# Fitting a nanobody to a HigA antidote protein

How do you grip a protein surface where greasy side chains lie right beside charged ones? Burying nonpolar groups is favorable, but taking water away from a neighboring charge has a cost. That is the problem posed by this largely helical site on a bacterial addiction module antidote protein of the HigA family.

The target sequence: MIHEPLHPGEIIKELCINATGLTVTQVAKKLGVDRTTFSRLINGHAGISPEMAVRLSIALETPAAMWMNLQRDFDLYKAEKRRKKLRVEKITQAAA

The starting binder, a 112-residue nanobody: EVQLVESGGGLVQAGGSLRLSCVASGIGANLDFMAWYRQPPGNERDWVATIIKDSPEYADSVKGRFTVSRDNAKNTLYLQMNSLEPEDTATYYCWDMLRKIWGQGTLVTVSS

Structure prediction before any mutation:
């Protein structure tokens, strides 16, 4: 059974907004990014880049690797859902 | 007020196993955003593992050897540590990511 991963933007919203009572504008300022950049991130219109992972790690005292892992798991889950539609053959040694 | 208390630390030989517990108490305790960190002697705290709802993540140095889990009925977070190495010697802390609350720590010593 493949476990559905959490949406990274929802996790960021929980830790940055819901848990703190800060506004999107206030959090964006603390992260050093435009409000629009942060809004797209928490609404799932952008993924966590390595730079954003570092910004989040500083602001939330979390490891940047954790953020990259969350994004990787989400992206892989989405790609794996399309497994049956992919036309791919095994790479094997050439026949003699 | 939420309080976190770790237990299960001790002395173990290399290759051995230990299971750490972190019991959360207090009104509104919630284990959905939890982490384990460790502080080796004379060093800074290092991330070990995070569990967010049902999704665990691990530092590369412990992946495959450590497993984080929780039992919501007991308000307890666990860290199963297998194949322990001397480099795993540290004080282990649980951390509530939402409330930014640390436990008091439990010492793990791995002898060669």
């Amino acid at each position: 059974m493949i476990h559905e991963p959490l949406h990274p933007g929802e996790i960021i919203k929980e830790l940055c907004i819901n848990a703190t009572g800060l506004t999107v504008t206030q959090v964006a300022k603390k992260l050093g990014v435009d409000r629009t950049t942060f809004s797209r991130l928490i609404n799932g219109h952008a993924g966590i880049s390595p730079e954003m992972a570092v910004r989040l790690s500083i602001a939330l005292e979390t490891p940047a690797a954790m953020w990259m892992n969350l994004q990787r798991d989400f992206d892989l889950y989405k790609a794996e859902k399309r497994r049956k539609k992919l036309r791919v053959e095994k790479i094997t040694q050439a026949a003699a | 007020e939420v309080q976190l208390v770790e237990s299960g630390g001790g002395l173990v030989q290399a290759g051995g196993s230990l299971r750490l517990s972190c019991v959360a108490s207090g009104i509104g305790a919630n284990l959905d955003f939890m982490a384990w960190y460790r502080q080796p002697p004379g060093n800074e705290r290092d991330w070990v593992a995070t569990i967010i709802k049902d999704s665990p993540e691990y530092a590369d140095s412990v992946k495959g050897r450590f497993t984080v889990s929780r039992d919501n009925a007991k308000n307890t977070l666990y860290l199963q540590m297998n194949s322990l190495e001397p480099e795993d010697t540290a004080t282990y802390y649980c951390w509530d990511m939402l409330r930014k609350i640390w436990g008091q720590g439990t010492l793990v010593t791995v002898s060669s």

Numbering runs sequentially along each chain and follows no antibody scheme. All structures and binding outcomes here are computed, with each outcome judged from a predicted complex and nothing measured.

At the start, the binder's F33, M97 and L98 gather around target L15, while its W47 and T50 meet target M66. Its CDR2 loop stretches from target L6 and I11 to N69, L70 and the charged pair R72 and D73. Each candidate makes replacements in the parent sequence, the best binder so far, and is compared with it.

1. The variant with D to R at position 54 and S to Q at position 55 gains predicted affinity. In CDR2, R54 rests against target H3, which the aspartate only grazed. Q55 trades the serine's side-on contact with target L6 for a hydrogen bond to its backbone and a contact with P5. Longer side chains plausibly reach this end of the target better, though neither can take sole credit. This becomes the parent sequence.

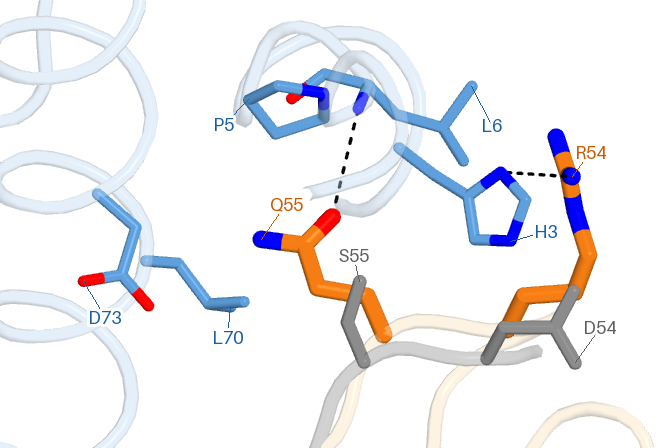
S to Q at 55 and D to R at 54 near target H3, P5 and L6, with old side chains in gray, new ones in orange and target residues in blue. Here and below, any dashes link polar atoms that lie close in one sampled model; the description keeps to bonds found in a majority of the models.

2. For F to Y at position 33, T to F at position 50 and K to N at position 100, the computed verdict is detrimental. Y33 in CDR1 adds target I11 to its contacts, and F50 in CDR2 adds L70. However, N100 in CDR3 gives up the salt bridge to target E61, and binder L98 leaves target L15. The cause could lie with any of the replacements, and none is kept.

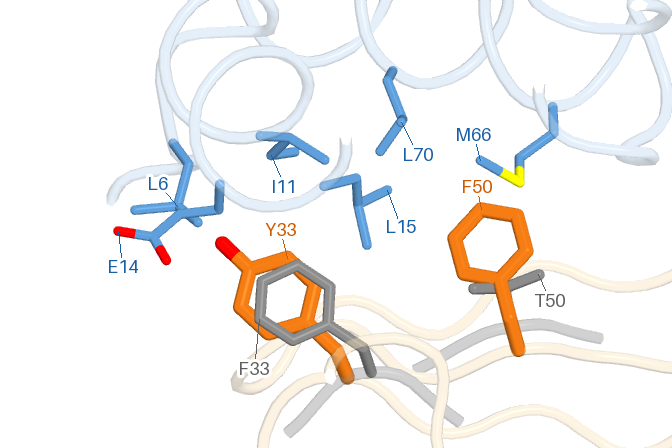
F to Y at 33 and T to F at 50, with target I11, E14, L15, M66 and L70.

3. Against the target, T to W at position 50, R to I at position 54 and K to N at position 100 make for a far worse predicted binder. The parent's residues meet target M66, H3 and E61 respectively, but this candidate has no reliable modelled placement to compare. Tryptophan may be too bulky beside M66, although that is a guess.

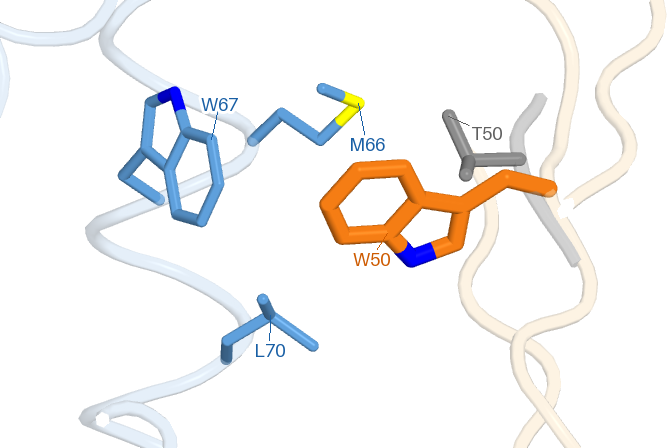
T to W at 50, with target M66, W67 and L70.

4. With R to T at position 54, E to Y at position 57 and Y to T at position 58, predicted affinity declines. Y57 still lies against target N69 and L70 but cannot form the glutamate's salt bridge to R72. T54 lets go of target H3, and the backbone hydrogen bond from position 58 to target N69 disappears. CDR2 seems to shed polar anchors with little in return, and the parent stays.

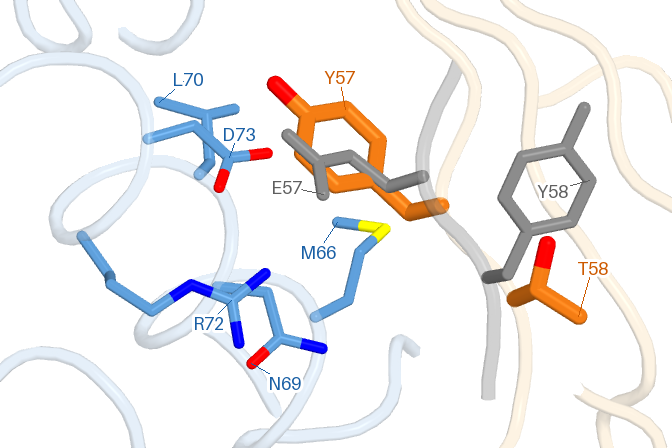
E to Y at 57 and Y to T at 58, with target N69, L70, R72 and D73.

5. Next come T to F at position 50, P to S at position 56 and E to V at position 57. This binder is predicted to bind more strongly than the parent sequence. F50 extends from target M66 to P63, while S56 makes no lasting contact. V57 sacrifices the salt bridge to target R72, but removes a negative charge near D73 and adds M66 to its contacts with N69 and L70. Nonpolar cover around the methionine appears to be worth the trade. All three replacements carry forward.

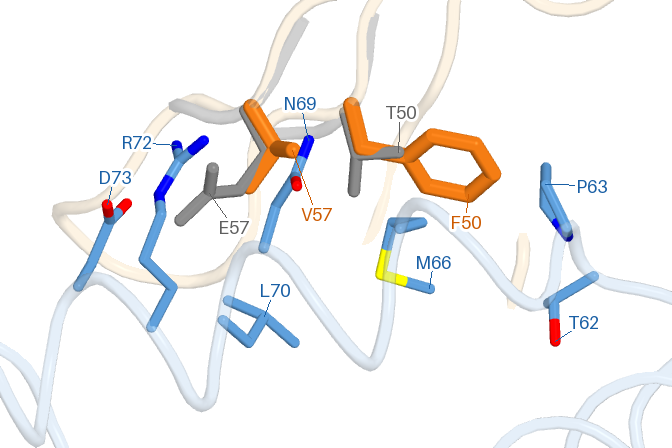
E to V at 57 and T to F at 50, with target P63, M66, N69, L70, R72 and D73.

6. The variant with V to E at position 57 and K to R at position 100 loses predicted affinity. E57 hydrogen-bonds to target N69, but abandons M66 and L70 and brings a negative charge back toward D73. R100 preserves the salt bridge to target E61, making the glutamate the likelier culprit.

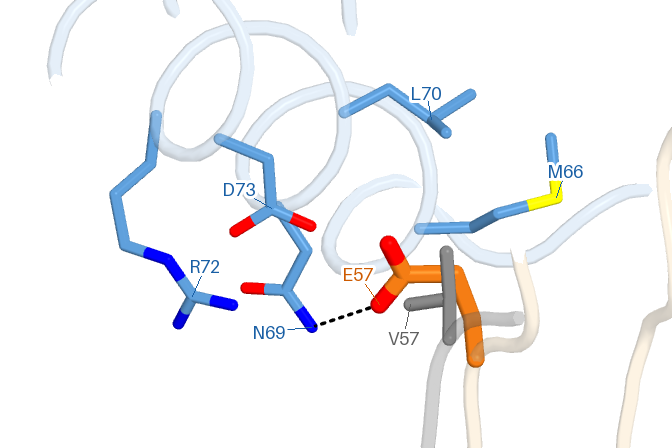
V to E at 57, with target M66, N69, L70 and D73.

7. For I to L at position 52, the computed verdict is beneficial. Both isomers touch target I11, M66 and L70, so the residue's own partners do not explain the gain. Nearby, binder Q55 now reaches target I11, and framework residues W47 and D60 engage target N69. Leucine branches farther from the backbone, which may let the surfaces settle together more closely. This is the new parent sequence.

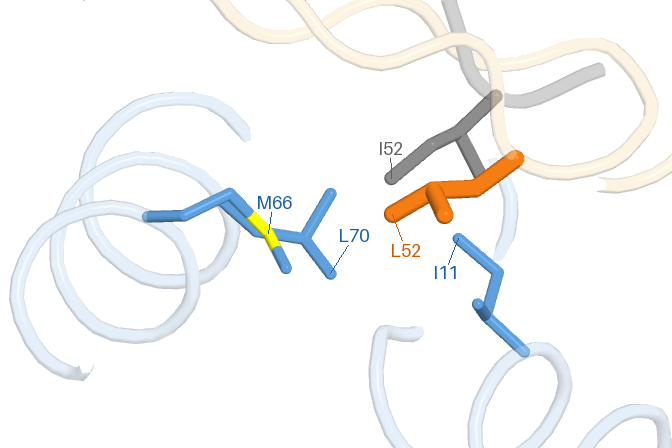
I to L at 52, with target I11, M66 and L70.

8. Together, F to H at position 50, L to K at position 52 and L to I at position 98 make for a much worse modelled binder. H50 retains target M66 but loses T62 and P63. K52 loses target L70, and I98 in CDR3 loses L15. Putting polar groups, one of them charged, against a greasy patch probably carries a steep cost in lost hydration.

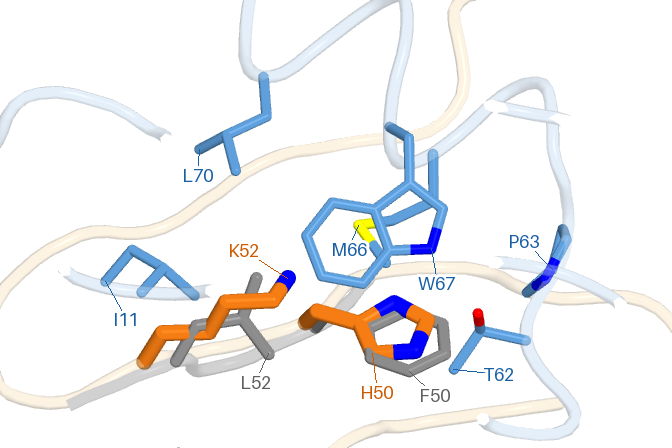
F to H at 50 and L to K at 52, with target I11, T62, P63, M66 and L70.

9. With L to F at position 52, predicted affinity holds steady. The ring keeps target I11 and M66 and exchanges L70 for L15, while binder K53 gains a salt bridge to target E14. There seems to be room for a larger hydrophobe, but no clear reward, so leucine stays.

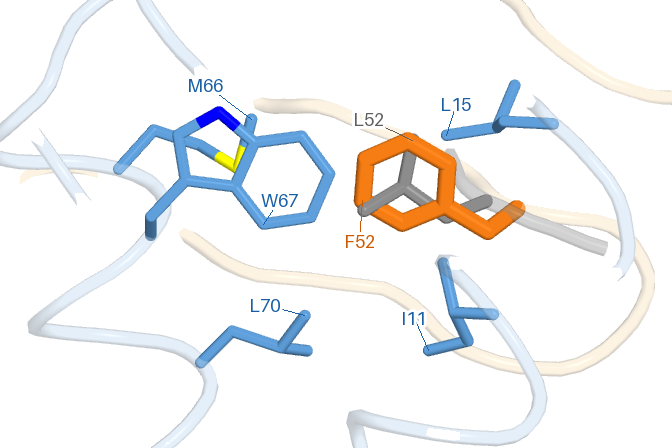
L to F at 52, with target I11, L15, M66 and L70.

10. Now try L to N at position 52 and Y to I at position 58. This binder is expected to bind far more weakly than the parent sequence. N52 only brushes target L6 and I11, no longer filling the space by M66 and L70. I58 loses the backbone hydrogen bond to target N69. Asparagine is near leucine in size, but its amide is presumably a poor match for these nonpolar neighbors.

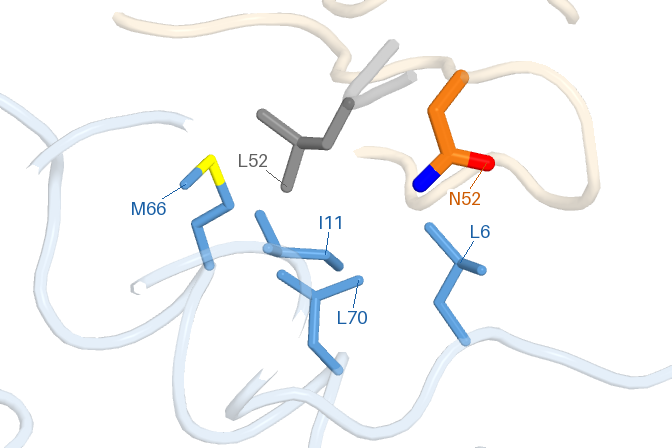
L to N at 52, with target L6, I11, M66 and L70.

11. The variant with F to S at position 33, Q to S at position 55 and Y to S at position 58 loses modelled affinity. S55 and S58 preserve the hydrogen bonds involving target L6 and N69. What goes is surface contact: S33 hardly reaches the E14 and L15 patch of the target, and S55 no longer covers P5, L6 and I11. The hydrogen bonds apparently cannot make up for it.

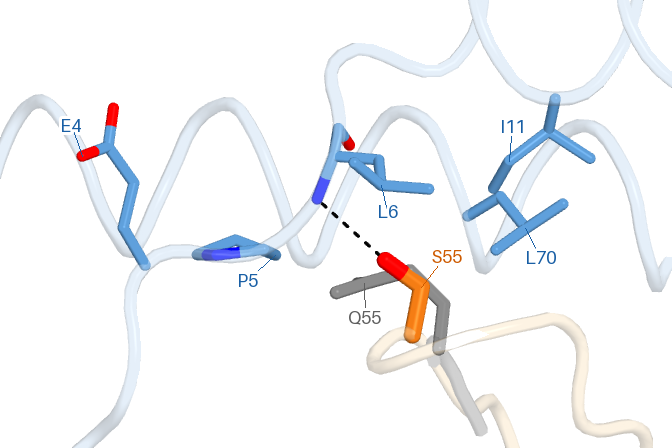
Q to S at 55, with target P5, L6 and I11.

12. For L to V at position 52, the predicted effect is detrimental. The shorter side chain keeps target I11 and L70 but falls short of M66. The neighboring contacts that arrived with leucine vanish too. Since this replacement stands alone, it suggests that position 52 needs reach as well as hydrophobicity.

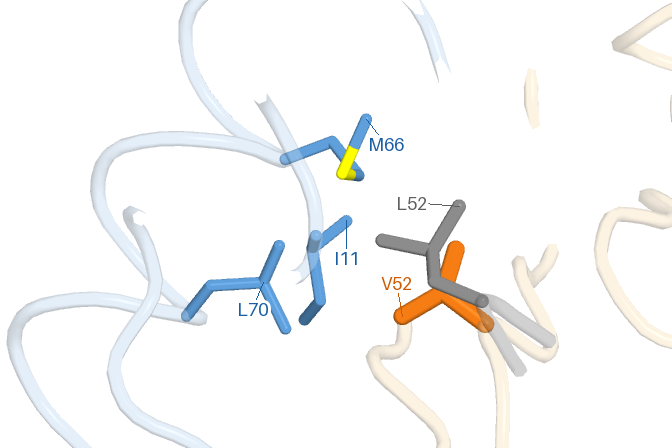
L to V at 52, with target I11, M66 and L70.

13. Combining V to F at position 57 with L to S at position 98 makes for a far worse predicted binder. F57 keeps target N69 and L70 but loses M66, and binder W47 parts from target A65, M66 and N69. S98 only skims target L15 and A19, which leucine covered. The ring may push the framework away while the serine leaves a gap, but their effects cannot be separated.

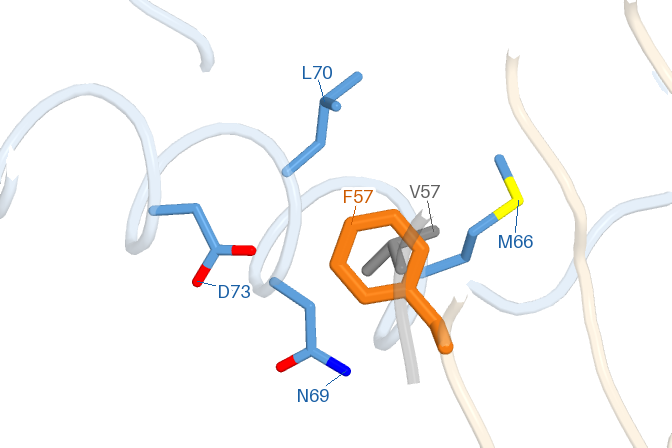
V to F at 57, with target M66, N69 and L70.

14. With L to Y at position 52 and V to Y at position 57, computed affinity declines sharply. Both positions lose target M66: Y52 moves to L6 and E14, and Y57 lies against I11 and L70. Binder F50 also leaves target T62 and P63. Since phenylalanine is tolerated at 52, the added hydroxyl or crowding from the second ring may be shifting the interface.

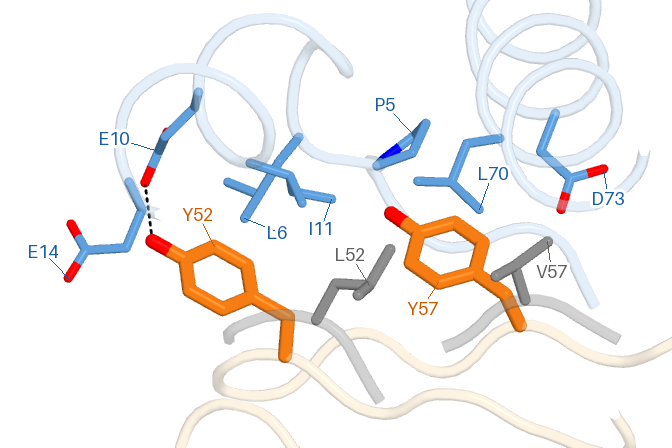
V to Y at 57 and L to Y at 52, with target L6, I11, E14 and L70.

15. The next candidate has F to G at position 33, V to L at position 57 and A to I at position 59. It is predicted to bind much more weakly than the parent sequence. G33 gives up nearly all of the ring's contact with target E14 and L15. L57 keeps valine's partners, and I59 loses alanine's faint contact with target N69. The missing ring is a natural suspect, though the larger CDR2 residues may contribute.

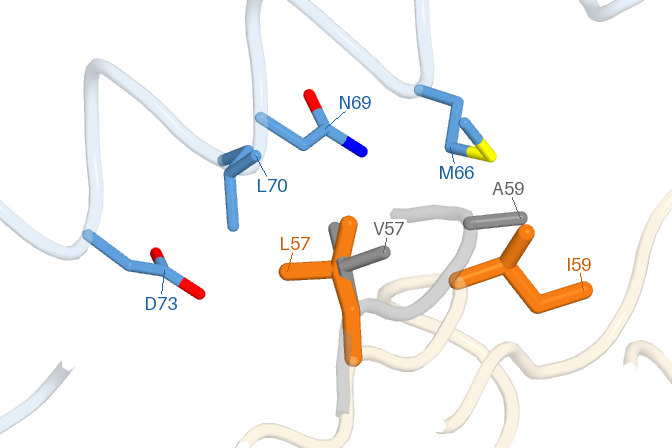
V to L at 57 and A to I at 59, with target M66, N69 and L70.

16. The variant with K to G at position 100 keeps its predicted affinity. Glycine removes both the salt bridge and the side-chain contact with target E61. Water and dissolved ions compete for exposed charges, which may be why this pairing counts for little. The parent is retained.

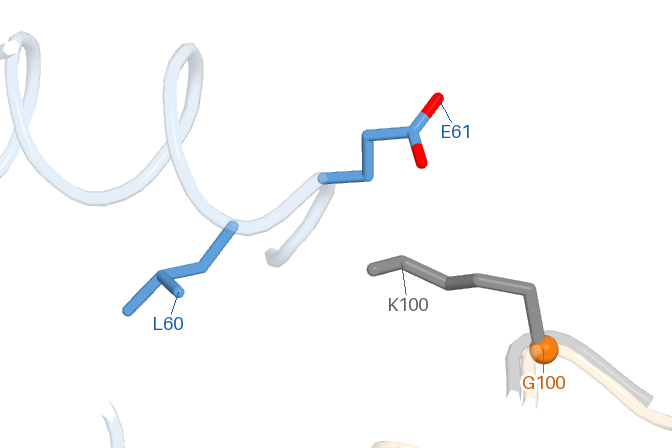
K to G at 100, with target L60 and E61.

17. For Q to S at position 55 alone, the computed verdict is inconsequential. Serine loses the hydrogen bond to the backbone of target L6 and only lightly touches P5, L6 and I11. Glutamine stays, but it looks dispensable in this parent, which points to positions 33 or 58 for the loss in candidate 11.

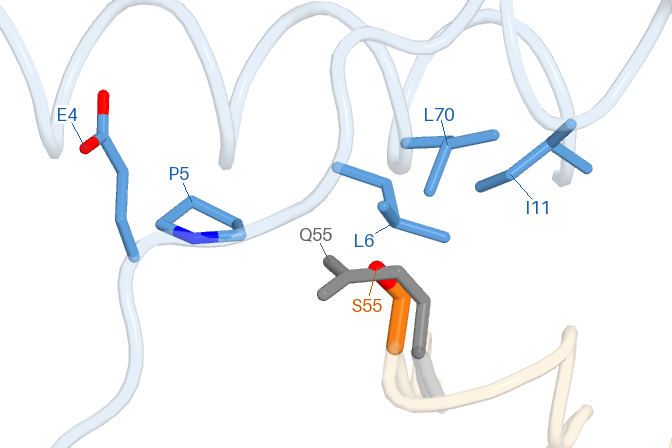
Q to S at 55, with target P5, L6 and I11.

18. Restoring two starting residues, F to T at position 50 and V to E at position 57, makes for a worse predicted binder. T50 holds target M66 but not T62 or P63. E57 loses target M66 and again sits near D73, pairing with R72 while binder D60 loses its own salt bridge there. With S56 still present, this supports F50 and V57, as a pair, as a source of the gain in candidate 5.

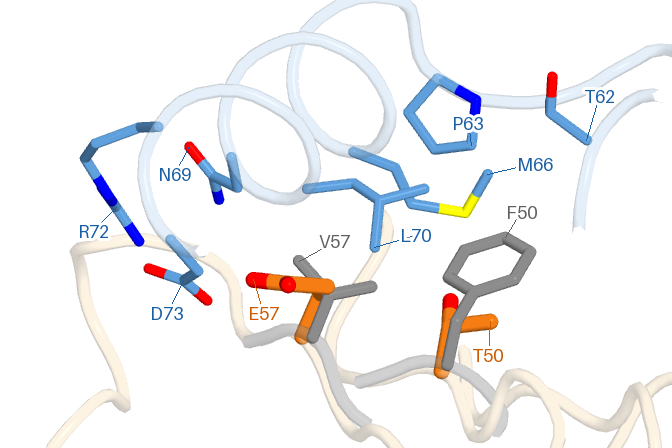
V to E at 57 and F to T at 50, with target T62, P63, M66, R72 and D73.

The best design overall is candidate 7, carrying F50, L52, R54, Q55, S56 and V57. Its modelled interface is confident, and it is predicted to bind far better than the starting nanobody.

Its sequence: EVQLVESGGGLVQAGGSLRLSCVASGIGANLDFMAWYRQPPGNERDWVAFILKRQSVYADSVKGRFTVSRDNAKNTLYLQMNSLEPEDTATYYCWDMLRKIWGQGTLVTVSS

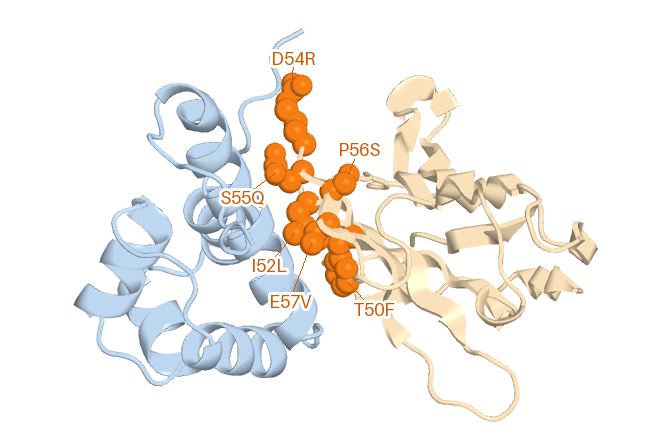
The whole final complex, with the target in pale blue, the binder in pale orange and side chains that differ from the start as orange spheres.

What does this target want? The predictions favor close nonpolar cover around its M66, extending to I11, P63 and L70. The clearest evidence is at binder position 52, where leucine or phenylalanine does best and isoleucine and valine trail. Phenylalanine at 50 and a compact valine at 57 work well together, alongside framework W47.

The predictions also favor keeping the binder's F33 and L98 against target L15, and its Y58, whose backbone bonds to target N69, although these were changed only in combinations. Binder positions 55 and 100 are more forgiving, each giving up a polar interaction at little predicted cost.

The choices to avoid, all judged from combined replacements, are polar or charged side chains at 52, histidine or tryptophan at 50, tiny residues at 33 or 98, and aromatic rings at 57. Glutamate at 57 is disfavored too, probably because it trades contact with target M66 for a charge beside D73.